# Shaping a minibinder against a YbaY family lipoprotein

A phenylalanine in a surface loop is the landmark of this site on the target, a YbaY family lipoprotein from Methylomonas. The site continues across several strands to a loop rich in valine and serine.

Target: MSICGCILDGELSLDLKTKLDDAFFRVTLEDVTMVDVSSITVATTEGRVTGACVTKVPFRLNVPLPVSSNRRYVLRAELWASGGEIFREGDYISTVAIPWEPYSRCSFWSIPLVRV

Starting minibinder, 93 residues: GEKERIEKKLREAIQSPDLIQFLNLVSRLENFAKDQSKEEREEIYEDIKDFISEFIKNLKKNGKNSDAEIIFNYYKYKYSPSFAVVLEEAMSQ

In silico complex, binder last:
């Protein structure tokens, strides 16, 4: 029996109100099941955000098939205020590896970010 | 070469310690590794794991426990579940 892909809706939650001008963000779903190899990127989404007092950045991640309940998945995120992918003071990274379950009834996911 | 230059700077960032520079240098080394053979890429990933563990230990030694938690949480599952165990041990020191 096939397992359908799914849509993962959520938001990045910044721990400080932040002025952003064309900031770049990335959200990644990774398969971390295998002990002896690097994690495998299952899905990624990227975007830009501008705002005077940003605390939340919405995202939508399209998770392709197949996914499986006997594999381990985590969410990871970064936000670069400069708009590039070189970290500077005031940028953000995820503070928790958020476990994701393919058949969760949760319809909305929050990824907390910390300012570096 | 490029690998050795990055690694020298990584050791400097660890000793400072410099969180921003460390994050950027790991990214540079990962990008360098993508262009290498599978065997060399795997060696570089093992080196990166060692650098991360060393950085966490040095951050804690210098009383920078908040920064150590940030590094731990960001990298914990990035390379393998067995690496998470290694990082948990580094955090417990």
């Amino acid at each position: 029996m096939s397992i359908c892909g799914c849509i993962l809706d959520g938001e990045l939650s910044l721990d400080l109100k932040t002025k952003l001008d064309d900031a770049f963000f990335r959200v990644t779903l990774e398969d971390v099941t295998m002990v002896d190899v690097s994690s495998i990127t299952v899905a990624t989404t990227e975007g830009r955000v501008t705002g005077a007092c940003v605390t939340k950045v919405p995202f939508r991640l399209n998770v392709p098939l197949p996914v499986s309940s006997n594999r381990r998945y985590v969410l990871r995120a970064e936000l670069w205020a400069s708009g590039g992918e070189i970290f500077r003071e005031g940028d953000y990274i995820s503070t928790v590896a958020i476990p994701w379950e393919p058949y969760s009834r949760c319809s909305f996911w929050s990824i907390p970010l910390v300012r570096v | 070469g490029e690998k050795e230059r990055i690694e020298k700077k990584l050791r400097e960032a660890i000793q400072s310690p410099d969180l921003i520079q460390f994050l950027n240098l790991v990214s540079r080394l990962e990008n360098f590794a993508k262009d290498q053979s599978k065997e060399e890429r795997e060696e570089i990933y093992e080196d990166i794991k060692d650098f991360i563990s060393e950085f966490i230990k040095n951050l804690k030694k210098n009383g920078k426990n908040s920064d150590a938690e940030i590094i731990f949480n960001y990298y914990k599952y990035k390379y393998s579940p067995s690496f998470a165990v290694v990082l948990e041990e580094a955090m417990s020191q």

Every structure and binding outcome here comes from prediction, and none has been measured. Each round alters the best design so far, called the parent, and changes carry forward only where stated.

## Round 1: I70V

With I70V, the modelled interface holds about level. In binder helix 4, isoleucine touches target I93 and V114, while the shorter valine reaches only I93. New contacts elsewhere, including binder S82 with target V35, may offset the loss.

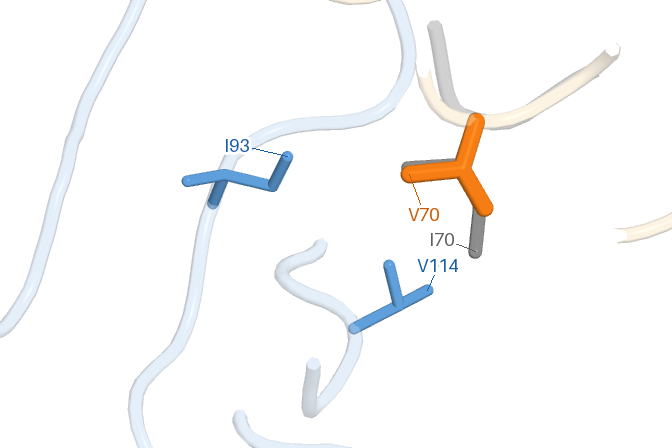
I70V beside target I93 and V114, with the old side chain gray, the new one orange and target residues blue. Each close-up shows one of several predicted models, with close polar atoms joined by dashes; the text goes by what most predictions agree on, which may be fewer bonds.

## Round 2: L19G

L19G is expected to reduce affinity. This helix 2 leucine rests against target V116, and glycine keeps no lasting contact. Lost hydrophobic cover is the likely cost, and glycine may also loosen the helix.

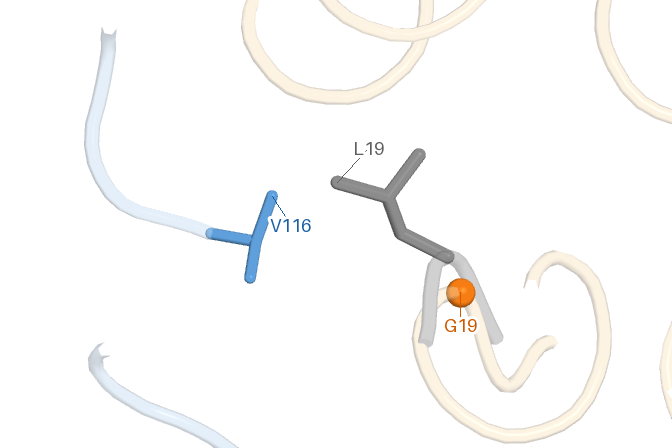
L19G beside target V116.

## Round 3: I20V and K78Y

Together, I20V and K78Y leave predicted affinity about the same. In helix 2, valine preserves the contacts with target F87, R88, E89 and V116. In the binder loop, tyrosine lies against target R76 as lysine does, and its backbone still bonds to target S39. Both replacements appear to fill the old roles.

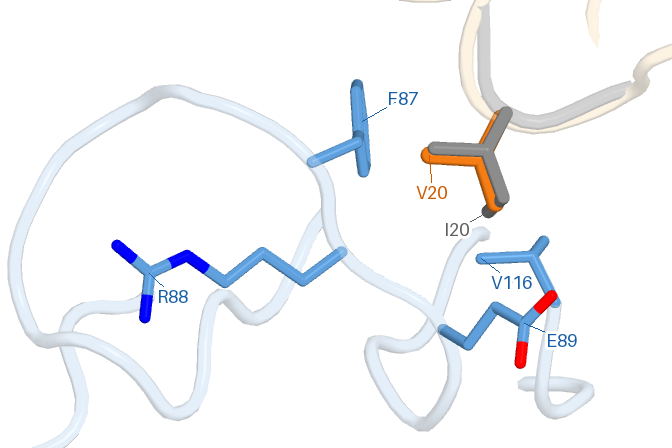
I20V among target F87, R88, E89 and V116.

## Round 4: N73S

N73S makes little difference to the modelled interface. At this helix 4 position, serine touches target T95 and hydrogen-bonds to its backbone just as asparagine does.

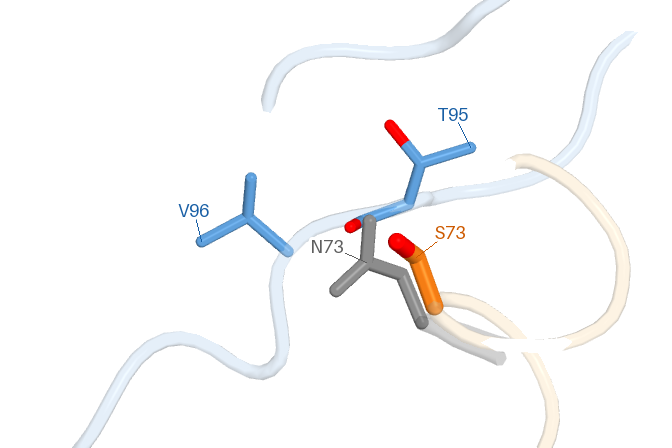
N73S near target T95 and V96.

## Round 5: S80G

The modelled interface improves with S80G, which joins the parent. Both residues only graze the target loop around M34 and V37, although neighbouring binder Y79 gains contact with target S38. Glycine permits backbone angles that serine disfavors, so it may help the two loops settle together.

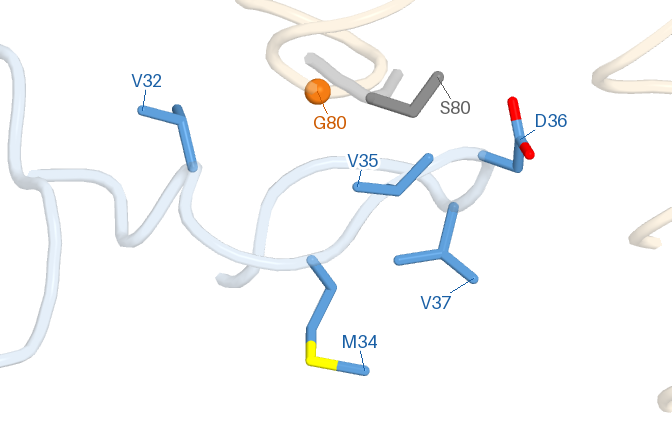
S80G alongside target V32, M34, V35, D36 and V37.

## Round 6: Y45H and K49M

Predicted affinity is essentially unchanged by Y45H with K49M. Histidine only skims target S38, where tyrosine makes firmer contact, and methionine loses lysine's faint touch on target D36. These helix 3 positions look peripheral.

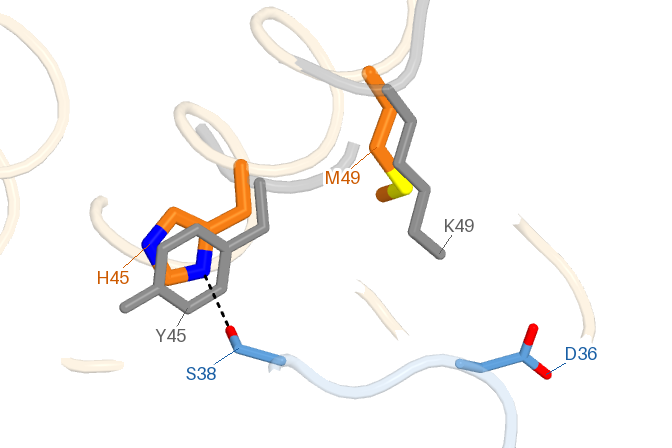
Y45H and K49M near target D36 and S38.

## Round 7: L23I

With L23I, the modelled interface deteriorates. Leucine reaches from helix 2 to target F87 and I93, but isoleucine retains only F87. The side chains are the same size, so shape probably matters: isoleucine branches closer to the backbone.

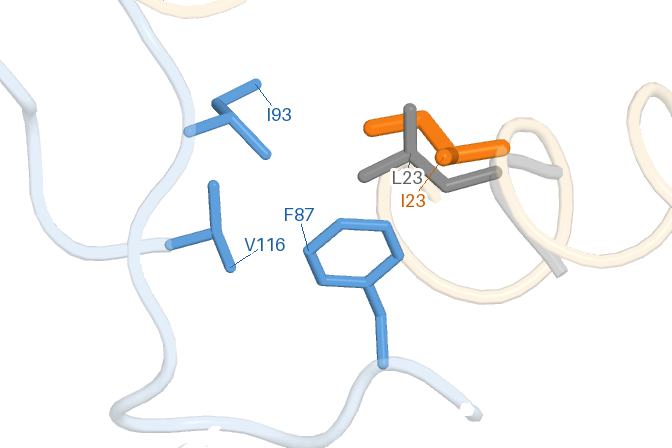
L23I with target F87, I93 and V116.

## Round 8: K78R

K78R is expected to enhance affinity and is carried forward. In the parent, this loop lysine pairs its backbone with that of target S39. Arginine extends the hydrogen bonding to S39 and lies against target R76. Although both are positive, arginines can stack their flat guanidinium groups, which may outweigh the repulsion.

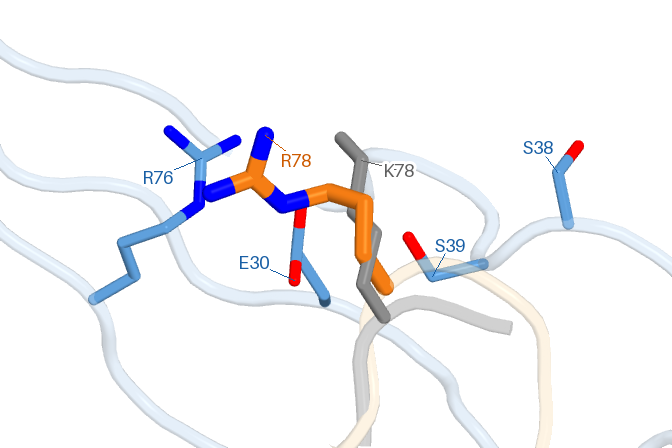
K78R near target E30, S38, S39 and R76.

## Round 9: N24R and Y79S

The modelled interface deteriorates sharply under N24R plus Y79S. In helix 2, arginine keeps asparagine's contacts with target I86 and F87, including the bond to the F87 backbone, but brings positive charge near target R88. In the loop, serine gives up tyrosine's packing against target S38. Binder Y77 also loses target V32, and binder G80 loses its backbone bond to target V37. Repulsion, a disturbed loop or both could be responsible.

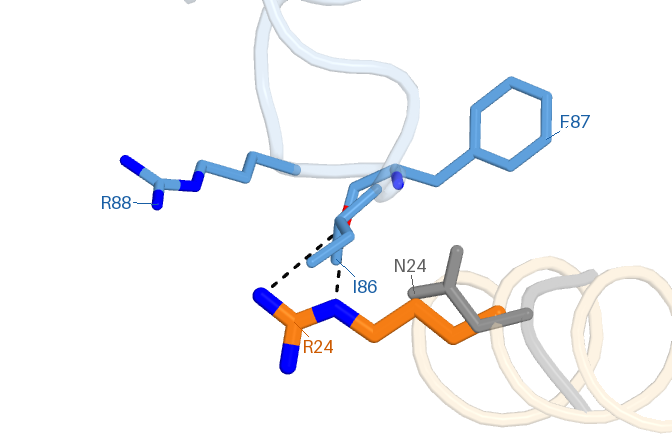
N24R beside target I86, F87 and R88.

## Round 10: N73G and Y79G

Combining N73G and Y79G improves the modelled interface, and both enter the parent. Position 73 gives up its hydrogen bond and packing with target T95, which binder I70 now contacts. Position 79 goes from resting on target S38 to merely brushing that loop. These mostly lost contacts do not explain the gain. Backbone freedom may help, but neither change can be credited alone.

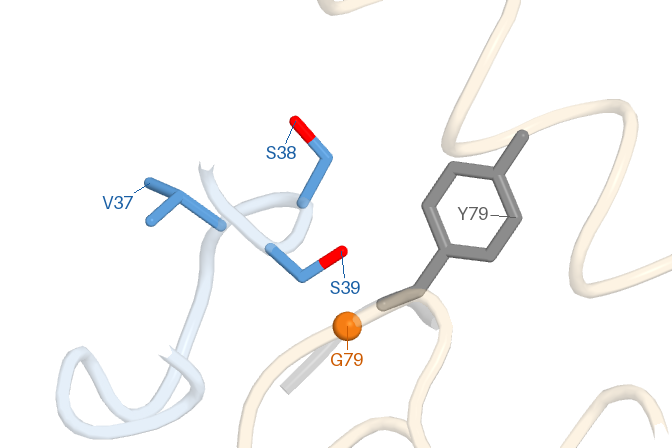
Y79G alongside target V37, S38 and S39.

## Round 11: K76R

K76R has no appreciable effect on predicted affinity. Neither lysine nor arginine at this binder helix 4 position engages the target consistently, and the charge is conserved.

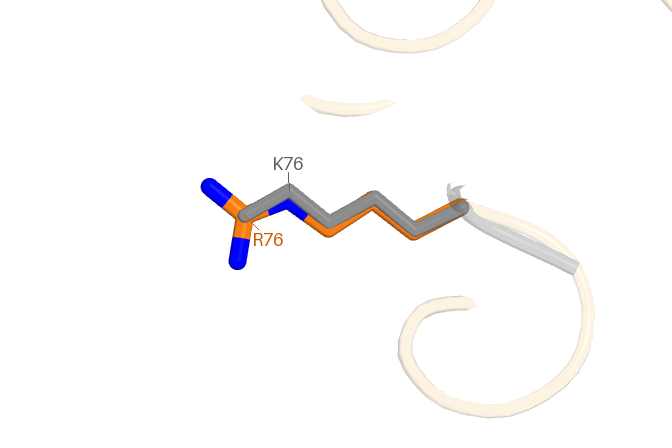
K76R on the binder, with no target residue near enough to draw.

## Round 12: I20E

I20E is expected to reduce affinity greatly. Isoleucine nestles among target F87, R88, E89 and V116, whereas the glutamate variant cannot be placed reliably, so its contacts are unknown. Burying a charge against this largely nonpolar patch, near acidic E89, is probably costly. That fits the earlier tolerance of valine.

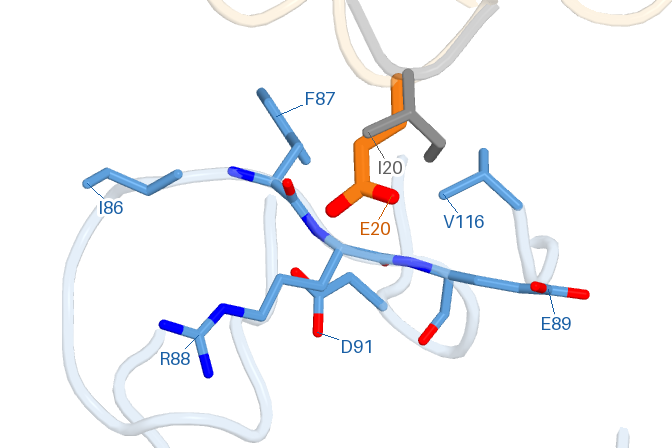
I20E laid onto the parent's pose, with target I86, F87, R88, E89, D91 and V116.

## Round 13: S82A

The modelled interface stays much the same with S82A. In helix 5, alanine keeps the backbone pairing and packing with target V35 but loses the hydroxyl's bonds to target V35 and D36. The hydroxyl seems dispensable, though a new contact between binder Y45 and target D36 may compensate.

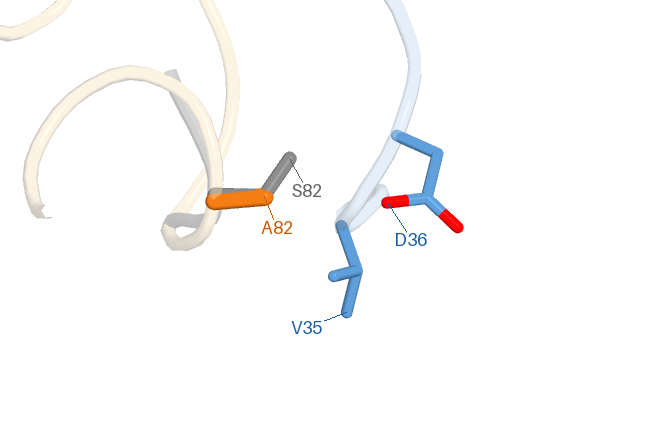
S82A beside target V35 and D36.

## Round 14: R78G

R78G makes the modelled interface deteriorate. Backbone bonding to target S39 survives, but glycine loses both the packing against target R76 and the salt bridge that the current parent's arginine makes with target E78. This suggests the side chain itself contributes.

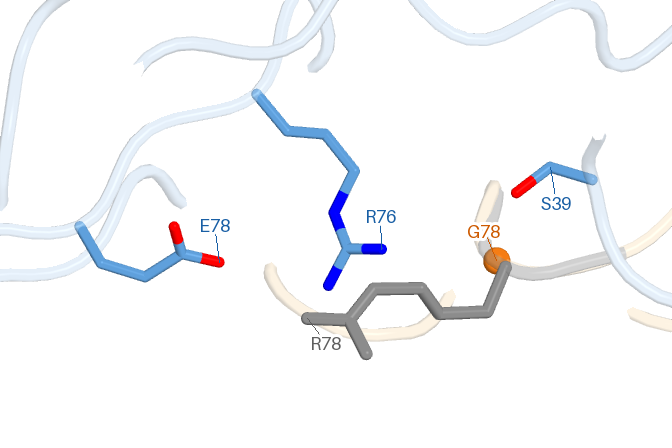
R78G with target S39, R76 and E78.

## Round 15: R78E

The charge reversal R78E is expected to reduce affinity. Glutamate keeps the bonds to target S39 and forms a salt bridge with target R76. However, it loses arginine's packing there and its bridge to target E78, and it approaches negatively charged target E30. Binder G80 also loses its bond to target V37. One attractive charge pair apparently cannot repay these costs.

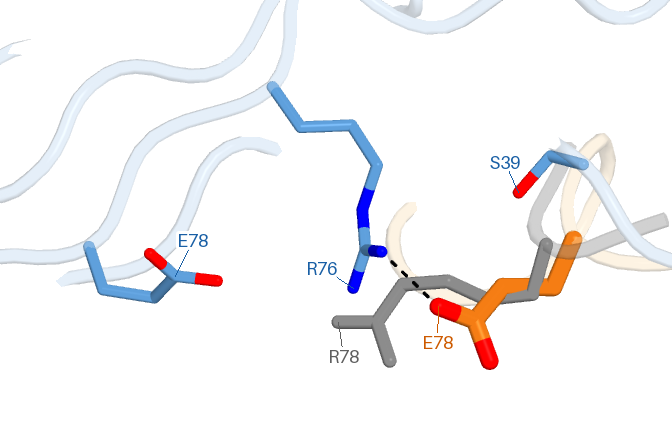
R78E with target S39, R76 and E78.

## Round 16: P81Y

Predicted affinity stays about level with P81Y. In helix 5, proline's packing against target V35 gives way to backbone bonds with target M34 and V35, plus packing and a hydrogen bond with target R72. The contacts alone do not explain why this brings no gain.

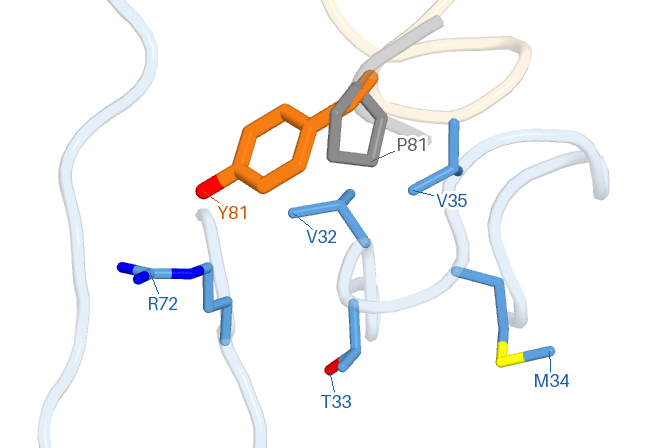
P81Y near target V32, T33, M34, V35 and R72.

## The resulting design

The best design carries N73G, K78R, Y79G and S80G. Its modelled interface is greatly improved over the start and is predicted with confidence.

Final sequence: GEKERIEKKLREAIQSPDLIQFLNLVSRLENFAKDQSKEEREEIYEDIKDFISEFIKNLKKNGKNSDAEIIFGYYKYRGGPSFAVVLEEAMSQ

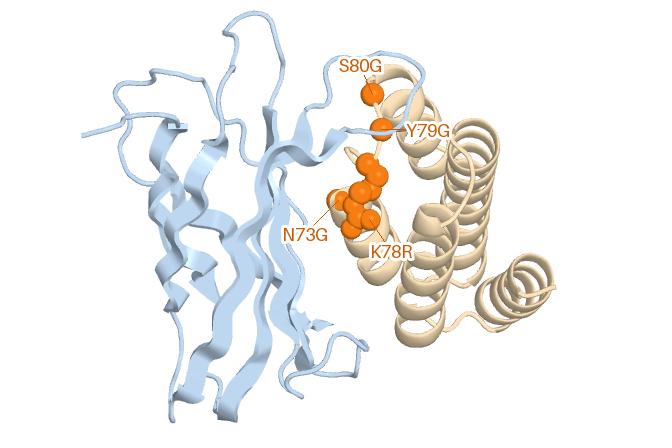
The final complex, with the target pale blue, the binder pale orange and side chains that differ from the start as orange spheres.

## What this target wants from a binder

The predictions favor a nonpolar face on binder helix 2 against target F87 and V116: leucine at 19 and 23, and isoleucine or valine at 20. Beside them, neutral binder N24 bonds to the F87 backbone. Over the strands, binder position 70 accepts isoleucine or valine. Binder Y74 meets target E78 and I93, and binder Y77 meets target V74 and A97, though neither tyrosine is varied here.

In the binder loop, the models favor arginine at 78, against target R76 and E78, followed by glycines at 79 and 80, with G79 supported only in combination with G73. Binder positions 78, 80 and 82 pair their backbones with target S39, V37 and V35, so backbone fit appears central along this edge.

The predictions disfavor glycine at binder position 19, glutamate at 20, isoleucine at 23, glycine or glutamate at 78, and the pairing of N24R with Y79S.